The surface this antibody covers is made of two helices and the loops beside them, where acidic side chains sit among polar and greasy ones. It belongs to an HPr family phosphocarrier protein from Thermoactinomyces. Nothing here has been made or tested: structures and binding effects alike are predictions.

The target reads: MKELRFQCKIPSRIPLEKMIQFVQKIDQFDSVILIQSQHTTINGRSLLGMCILATGLVNSQVTLLISGPDAQMVFEQMKDLLFEKAG

Our starting Fv reads: VH: EVQLVESGGGVVQPGGSLRLSCVASGFTFSDNNMNWVRQAPGKGLEWVAFVSRFLGTKYYAESVRGRFTISRDDSKNTVFLQMDSLRPEDTAIYYCAKLSVSPDPDDPPEAGFHWGQGTLVTVSS VL: QSALTQPASVSGSPGQSITISCTGTSSDLGKDTPVSWYRQHPGEAPKAIIFDTSKRPSGISNRFSGSKFGNTASLTISGLQAEDEADYYCAAPTFSIPWLFGGGTKVTVL

In silico complex, binder last:
Amino acid sequence: MKELRFQCKIPSRIPLEKMIQFVQKIDQFDSVILIQSQHTTINGRSLLGMCILATGLVNSQVTLLISGPDAQMVFEQMKDLLFEKAG
Amino acid sequence: EVQLVESGGGVVQPGGSLRLSCVASGFTFSDNNMNWVRQAPGKGLEWVAFVSRFLGTKYYAESVRGRFTISRDDSKNTVFLQMDSLRPEDTAIYYCAKLSVSPDPDDPPEAGFHWGQGTLVTVSS
Amino acid sequence: QSALTQPASVSGSPGQSITISCTGTSSDLGKDTPVSWYRQHPGEAPKAIIFDTSKRPSGISNRFSGSKFGNTASLTISGLQAEDEADYYCAAPTFSIPWLFGGGTKVTVL
Repeated sequence: MKELRFQCKIPSRIPLEKMIQFVQKIDQFDSVILIQSQHTTINGRSLLGMCILATGLVNSQVTLLISGPDAQMVFEQMKDLLFEKAG
Repeated sequence: EVQLVESGGGVVQPGGSLRLSCVASGFTFSDNNMNWVRQAPGKGLEWVAFVSRFLGTKYYAESVRGRFTISRDDSKNTVFLQMDSLRPEDTAIYYCAKLSVSPDPDDPPEAGFHWGQGTLVTVSS
Repeated sequence: QSALTQPASVSGSPGQSITISCTGTSSDLGKDTPVSWYRQHPGEAPKAIIFDTSKRPSGISNRFSGSKFGNTASLTISGLQAEDEADYYCAAPTFSIPWLFGGGTKVTVL
């Protein structure tokens, strides 16, 4: 089982549309996605969990855990959400 | 042990319809994406359709788009393939398949796709 | 429809090693794309022999090994035996469709 750990800072704003697109896009993959802070663990496949992330953990440092056979492919999708391209 | 049992195959004329079923056991069905893969006589494996766990997002091979519909019933541990407007080129053994993955660190290692025994669909006049 | 590219056939003598290639585009078989391999004896369902590019399921002989370099995955069978005569398929998840299979390779043991 492949496991990726990545430290990142939650952006000040994640549009709801982008969270919906992310959740829909990763639905084809098999890897587990966990987003951990000191106080909570969020399921990255859950839109409700992503909304909690975007409202309650803004600017927080979190650990992104992705584990499974397609973990790197899922990580590339997470980068698109968390590291929005300029312009 | 994981088991996938396909049924519903048979002989049908071109333009006809069939509904395939795949009953699953030995794993948590609702946690698993499900696939149909077919193999025409003397030919290779061709992925046909996919339905995701949770959201139920559906994907189809271009050769069947608009004619086949995949669905799942998590309460019955069953995935379905509704095949309409069947053509002779749809003649194949249809396999139900799932990826053997476990996100739980206490579970056994992954083992790629697990396959059912297949069900034969023959489309001929 | 597109498929991963495999040779149609590969043959070898008992005891030799053979290698089956599986090639895709950079979008279908990228650097981080896991590849699985399936063996199918006549009249049987496919059976997984390699997953996650190089790992073997329980019960699969260590004579089978997998690797990937660039956009090409490889299945190697060492110590070729009569029972290895079968069809072999690679498969990979892609961003555009969930799964893409290779066209298959018939292995013949001479």

Numbering is sequential along each chain. H: and L: mark the antibody's heavy and light chains, and unprefixed residues are the target's. Initially, CDR-H2 lies against Asp27 and Gln28, while CDR-L3 reaches Met73. Each mutant is compared with the best design so far, the reference.

We begin with H:glycine 112 to alanine and L:proline 93 to lysine. Put simply, the pair is predicted to make this binder stick much more tightly. Position H:112 has no steady contact either way. L:Lys93 keeps the proline's packing on Met73 and adds salt bridges to Asp30 and Asp70. A positive charge between two acids is a plausible explanation, though neither mutation is tried alone. This becomes the reference.

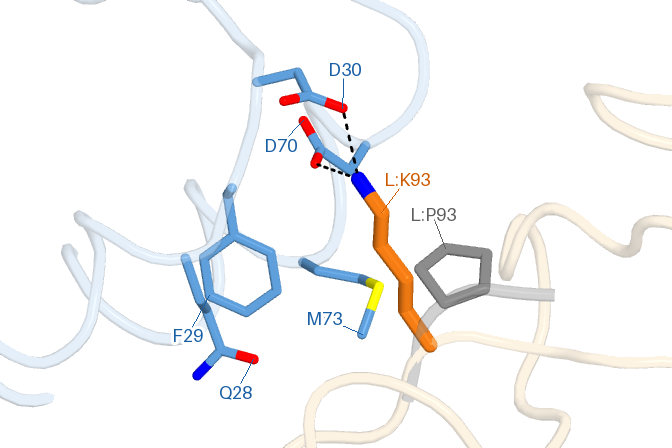
L:proline 93 to lysine near Asp30, Asp70 and Met73, with the old side chain gray, the new orange and target residues blue. In every panel, a dashed line is a polar contact in that particular model; only those that persist from model to model count as bonds in the text.

Once H:phenylalanine 50 to tyrosine and H:leucine 55 to methionine are considered, binding is expected to fall sharply. The original residues rest on Gln28 and Asp27, respectively. The mutant has no reliable pose, so we cannot say which mutation is responsible.

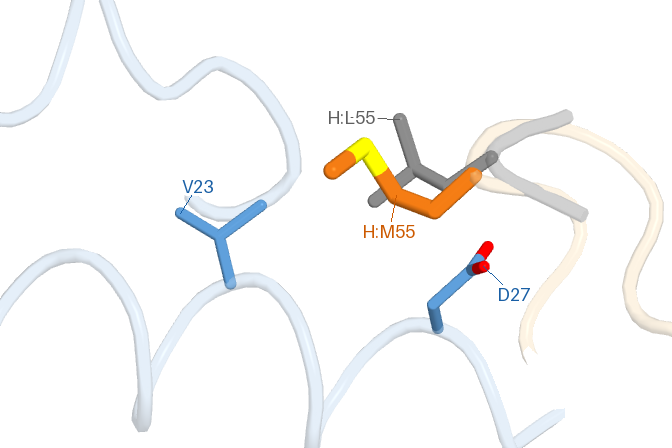
H:leucine 55 to methionine, with Val23 and Asp27.

With H:leucine 55 to tyrosine, the binder likely ranks above the reference. Tyrosine keeps the packing and backbone hydrogen bond at Asp27, adds packing on Val23 and Gln24, and hydrogen bonds to the backbone of Arg45 and Leu47. Its ring seems suited to lying along the helix while its hydroxyl reaches beyond. We carry it forward.

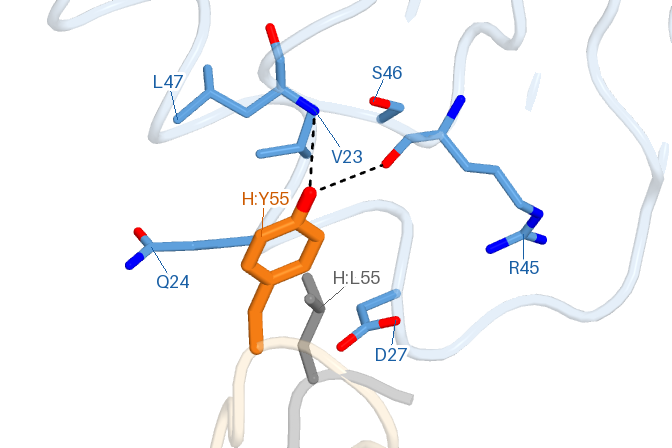
H:leucine 55 to tyrosine, with Val23, Gln24, Asp27, Arg45 and Leu47.

In CDR-L1, L:aspartate 32 to isoleucine is predicted to make the binder stick less tightly. It trades a salt bridge with Lys2 for packing on Gln72 and Met73, which apparently does not repay the lost charge pair.

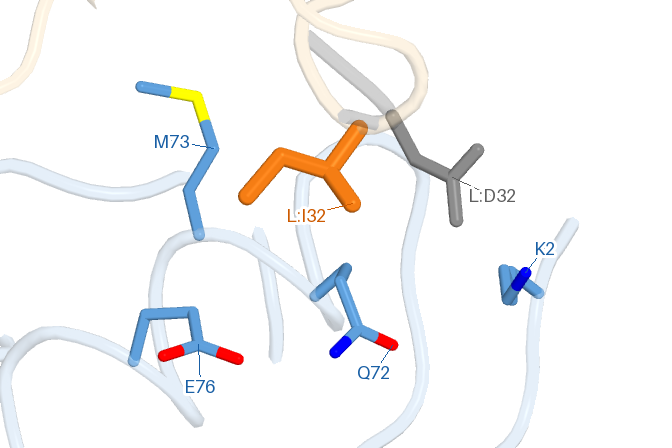
L:aspartate 32 to isoleucine, with Lys2, Gln72 and Met73.

For H:phenylalanine 54 to tyrosine plus L:proline 98 to leucine, expected binding drops steeply. Position H:54 loses its backbone hydrogen bond to Asp27, and H:Asn33 loses its bond to the Gln28 backbone. Position L:98 only grazes Gln28 either way. Either mutation might unsettle the loops.

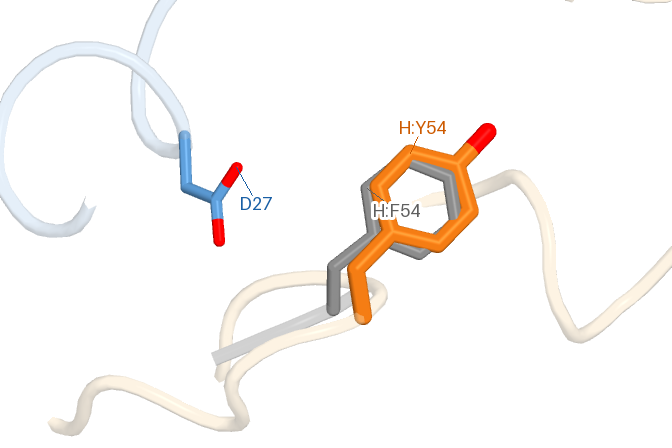
H:phenylalanine 54 to tyrosine, beside Asp27.

With H:phenylalanine 50 to aspartate and H:phenylalanine 54 to lysine, the binder likely ranks below the reference. The packing of H:50 on Gln28 disappears, and both H:54 and H:Ser52 lose hydrogen bonds to Asp27. Exchanging two rings for charges seems to loosen CDR-H2, and the lysine finds no salt bridge.

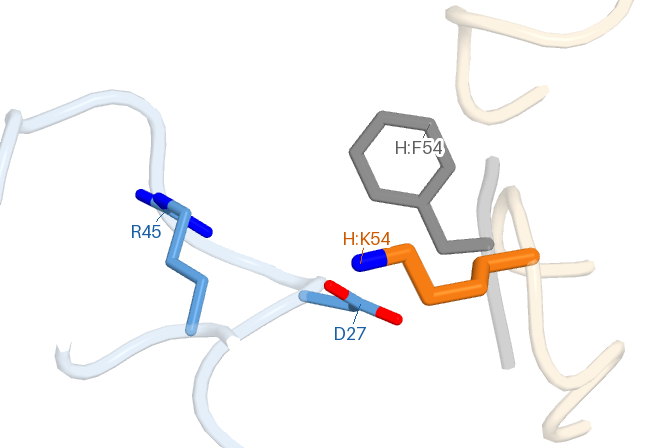
H:phenylalanine 54 to lysine, with Asp27 and Arg45.

Put simply, L:lysine 55 to tryptophan with L:phenylalanine 95 to lysine should, by prediction, weaken the grip greatly. Position L:55 goes from brushing Met1 to no steady contact. L:Phe95 lies on Met73 and Glu76, whereas its replacement merely skims Gln77. Losing that aromatic surface may be the larger cost.

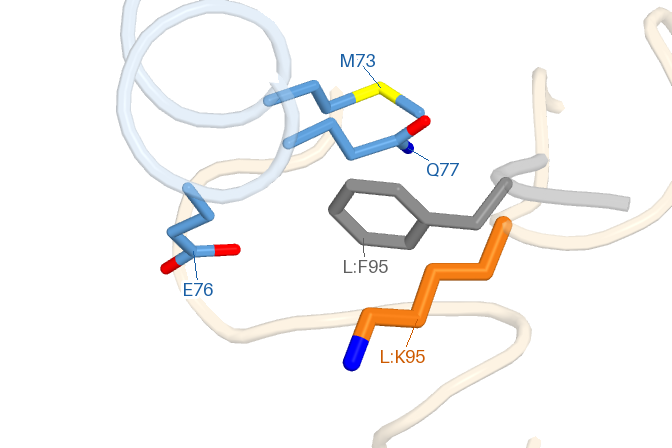
L:phenylalanine 95 to lysine, with Met73, Glu76 and Gln77.

Once we take H:serine 52 to tyrosine and H:arginine 53 to lysine, binding is expected to decrease greatly. In the reference, the serine hydrogen bonds to Asp27, while the arginine pairs with that acid and bonds to the Phe29 backbone. No trustworthy pose emerges; perhaps tyrosine is too bulky for the serine's place.

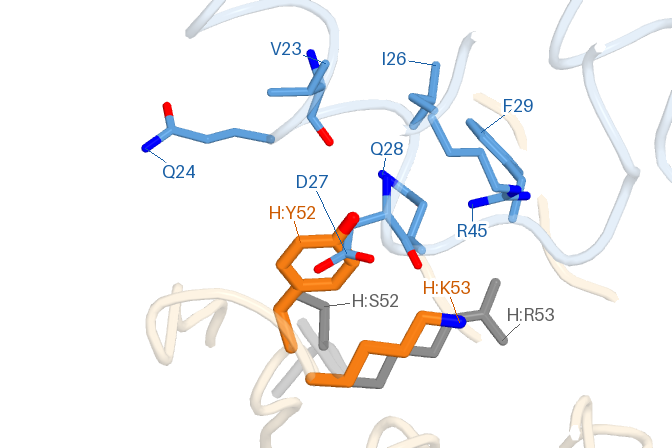
H:serine 52 to tyrosine and H:arginine 53 to lysine, laid onto the earlier pose near Asp27, Phe29 and Arg45.

With L:aspartate 32 to tyrosine and L:serine 96 to lysine, the mutant likely places behind the reference. Tyrosine packs on Gln72 but gives up the Lys2 salt bridge, as isoleucine does. L:Lys96 adds only a glancing contact with Lys25. Again, the lost charge pair is a reasonable suspect.

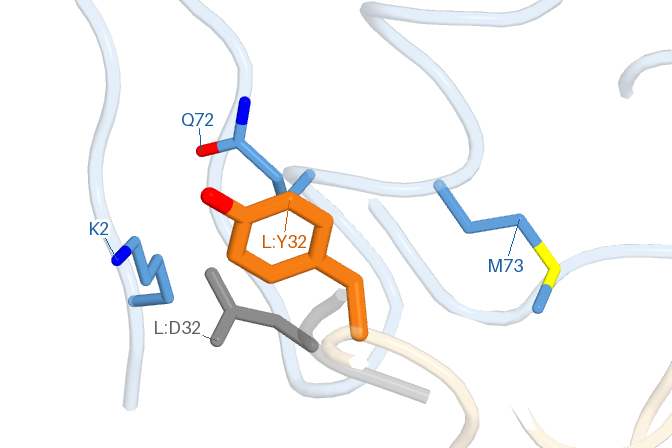
L:aspartate 32 to tyrosine, with Lys2, Gln72 and Met73.

Together, H:glycine 56 to leucine and H:proline 103 to tyrosine are predicted to make the binder stick more tightly. Before and after, H:56 hardly reaches Asp27, and H:103, in CDR-H3, has no steady contact. The contacts do not explain this result. Both mutations enter the reference.

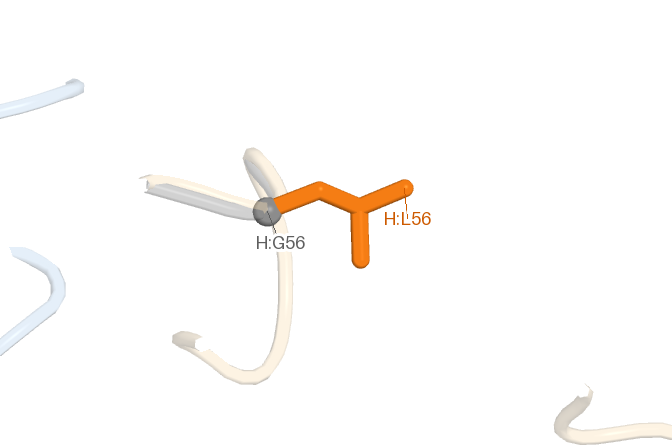
H:glycine 56 to leucine, with no target residue close enough to draw.

For H:tyrosine 55 to proline, binding is expected to fall far below the reference, and no dependable pose is found. Proline lacks both the tyrosine's reach and a backbone NH, so it probably cannot keep the bonds to Asp27, Arg45 and Leu47.

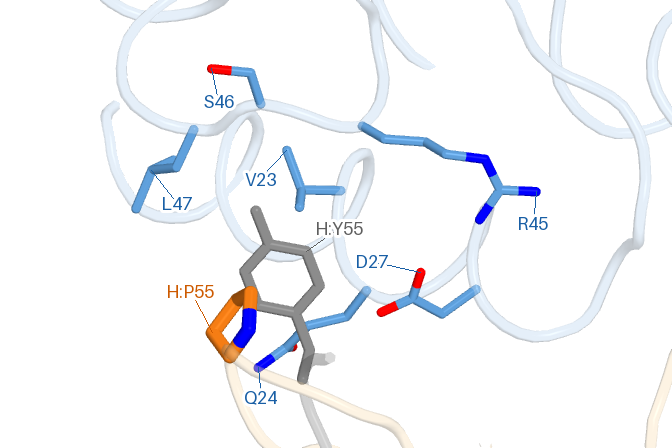
H:tyrosine 55 to proline, with Val23, Asp27, Arg45 and Leu47.

With L:threonine 33 to serine, the binder likely ranks alongside the reference. Both residues only brush Met73, so the methyl group seems to matter little. We keep threonine.

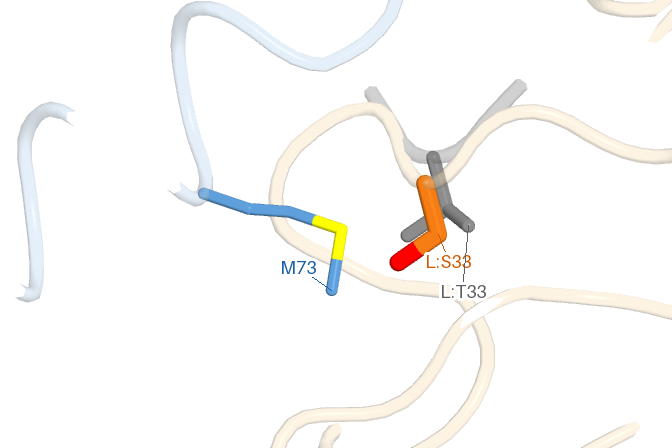
L:threonine 33 to serine, beside Met73.

Put simply, L:threonine 94 to arginine makes the modelled grip much weaker. Threonine lightly touches Gln28 and Met73, and arginine only Met73. But next door, L:Lys93 loses its Met73 packing and L:Phe95 its backbone hydrogen bond to Lys25. The long side chain may disturb CDR-L3.

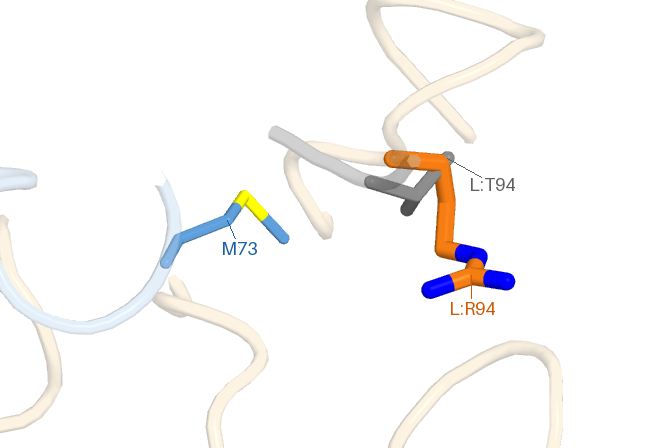
L:threonine 94 to arginine, beside Met73.

Once H:tyrosine 55 to aspartate is considered, expected binding decreases sharply, with no credible pose. A short acid probably cannot cover Val23 and Gln24 as the ring does, and it may repel Asp27.

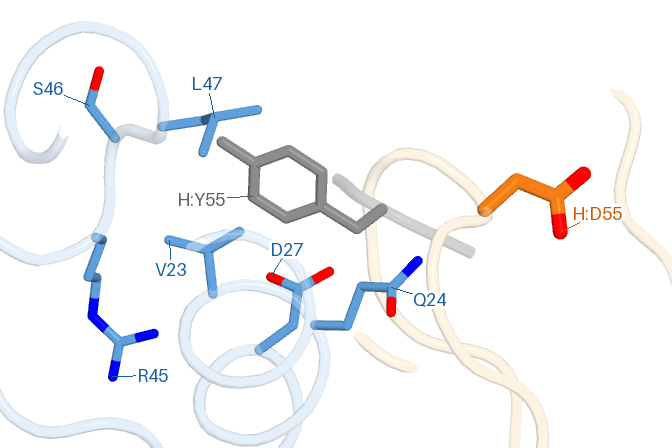
H:tyrosine 55 to aspartate, laid onto the earlier pose near Val23, Gln24 and Asp27.

With H:tyrosine 55 to tryptophan, the binder likely ranks far below the reference. Tryptophan keeps most contacts and packs on Leu47, but loses the hydrogen bond to that residue's backbone, while H:Thr57 stops packing on Gln24. These modest changes hardly account for so large a drop, though they suggest that tyrosine's exact shape and hydroxyl matter.

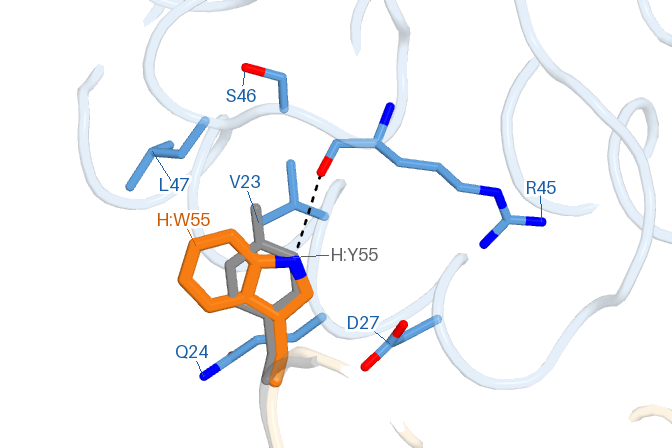
H:tyrosine 55 to tryptophan, with Val23, Gln24, Arg45 and Leu47.

Combining H:serine 100 to asparagine with L:proline 34 to isoleucine is predicted to loosen the hold. Position H:100 loses a faint contact with Asp30. L:Pro34 packs on Pro69 and Asp70, but isoleucine keeps only Pro69, and L:Asp32 lets go of Lys2. The proline may help position CDR-L1.

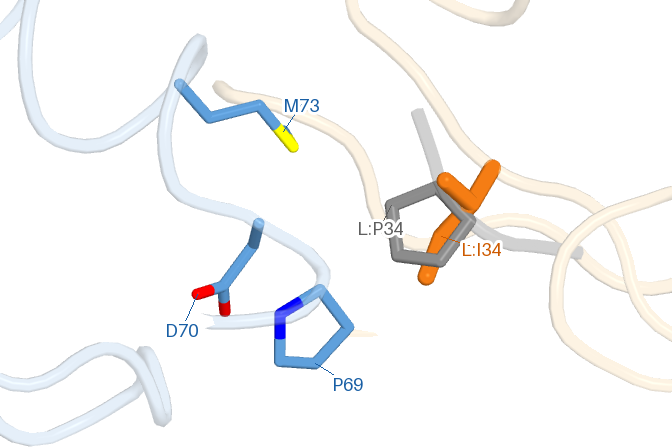
L:proline 34 to isoleucine, with Pro69 and Asp70.

For L:proline 34 to methionine alone, binding is expected to decrease greatly. Methionine scarcely reaches Pro69, and packing is lost between L:Asp32 and Lys2 and between L:Asp52 and Pro69. A flexible side chain seems a poor substitute for the compact ring.

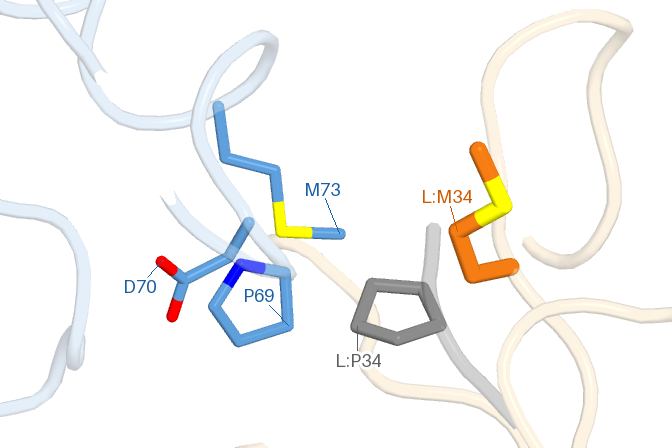
L:proline 34 to methionine, with Pro69 and Asp70.

With L:proline 34 to aspartate, the binder likely falls far behind the reference. Aspartate gains a salt bridge to Lys2 but abandons Pro69 and Asp70, and the same two neighboring contacts vanish. Here, fit appears to outweigh a new charge pair.

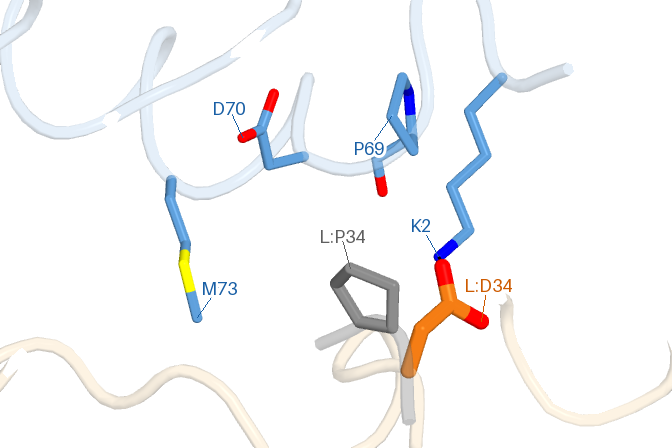
L:proline 34 to aspartate, with Lys2, Pro69 and Asp70.

The best design overall carries H:Tyr55, H:Leu56, H:Tyr103, H:Ala112 and L:Lys93. It is predicted to bind far better than the start, with moderate confidence in its modelled interface.

Its sequence is: VH: EVQLVESGGGVVQPGGSLRLSCVASGFTFSDNNMNWVRQAPGKGLEWVAFVSRFYLTKYYAESVRGRFTISRDDSKNTVFLQMDSLRPEDTAIYYCAKLSVSYDPDDPPEAAFHWGQGTLVTVSS VL: QSALTQPASVSGSPGQSITISCTGTSSDLGKDTPVSWYRQHPGEAPKAIIFDTSKRPSGISNRFSGSKFGNTASLTISGLQAEDEADYYCAAKTFSIPWLFGGGTKVTVL

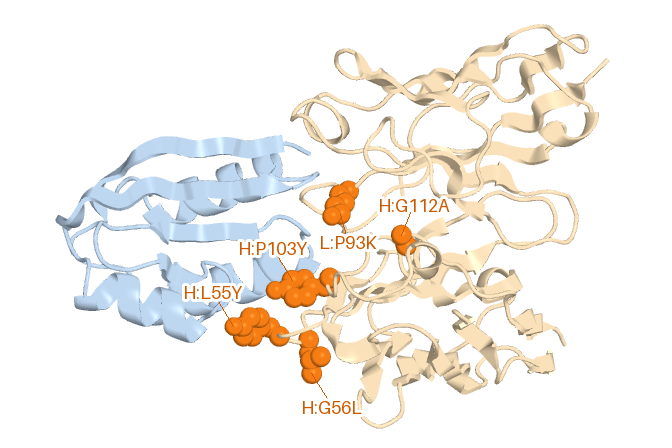
The final complex, target pale blue and binder pale orange, with side chains that differ from the start as orange spheres.

So what does this target want? In the heavy chain, the predictions favor tyrosine at H:55, lying on Val23, Gln24 and Asp27 and bonding to the backbone of Arg45 and Leu47. Around it, they favor keeping the ring of H:Phe50 on Gln28, the small, polar H:Ser52 at Asp27, and H:Arg53 and H:Phe54, though these four are changed only in paired mutations.

In the light chain, they favor a lysine at L:93 between Asp30 and Asp70, an acid at L:32 facing Lys2, and proline at L:34 against Pro69 and Asp70. Less directly, they support an aromatic ring at L:95 over Met73 and Glu76. They count against proline, aspartate or even tryptophan at H:55, against arginine at L:94, and against trading away the Lys2 salt bridge at L:32 or the packing at L:34.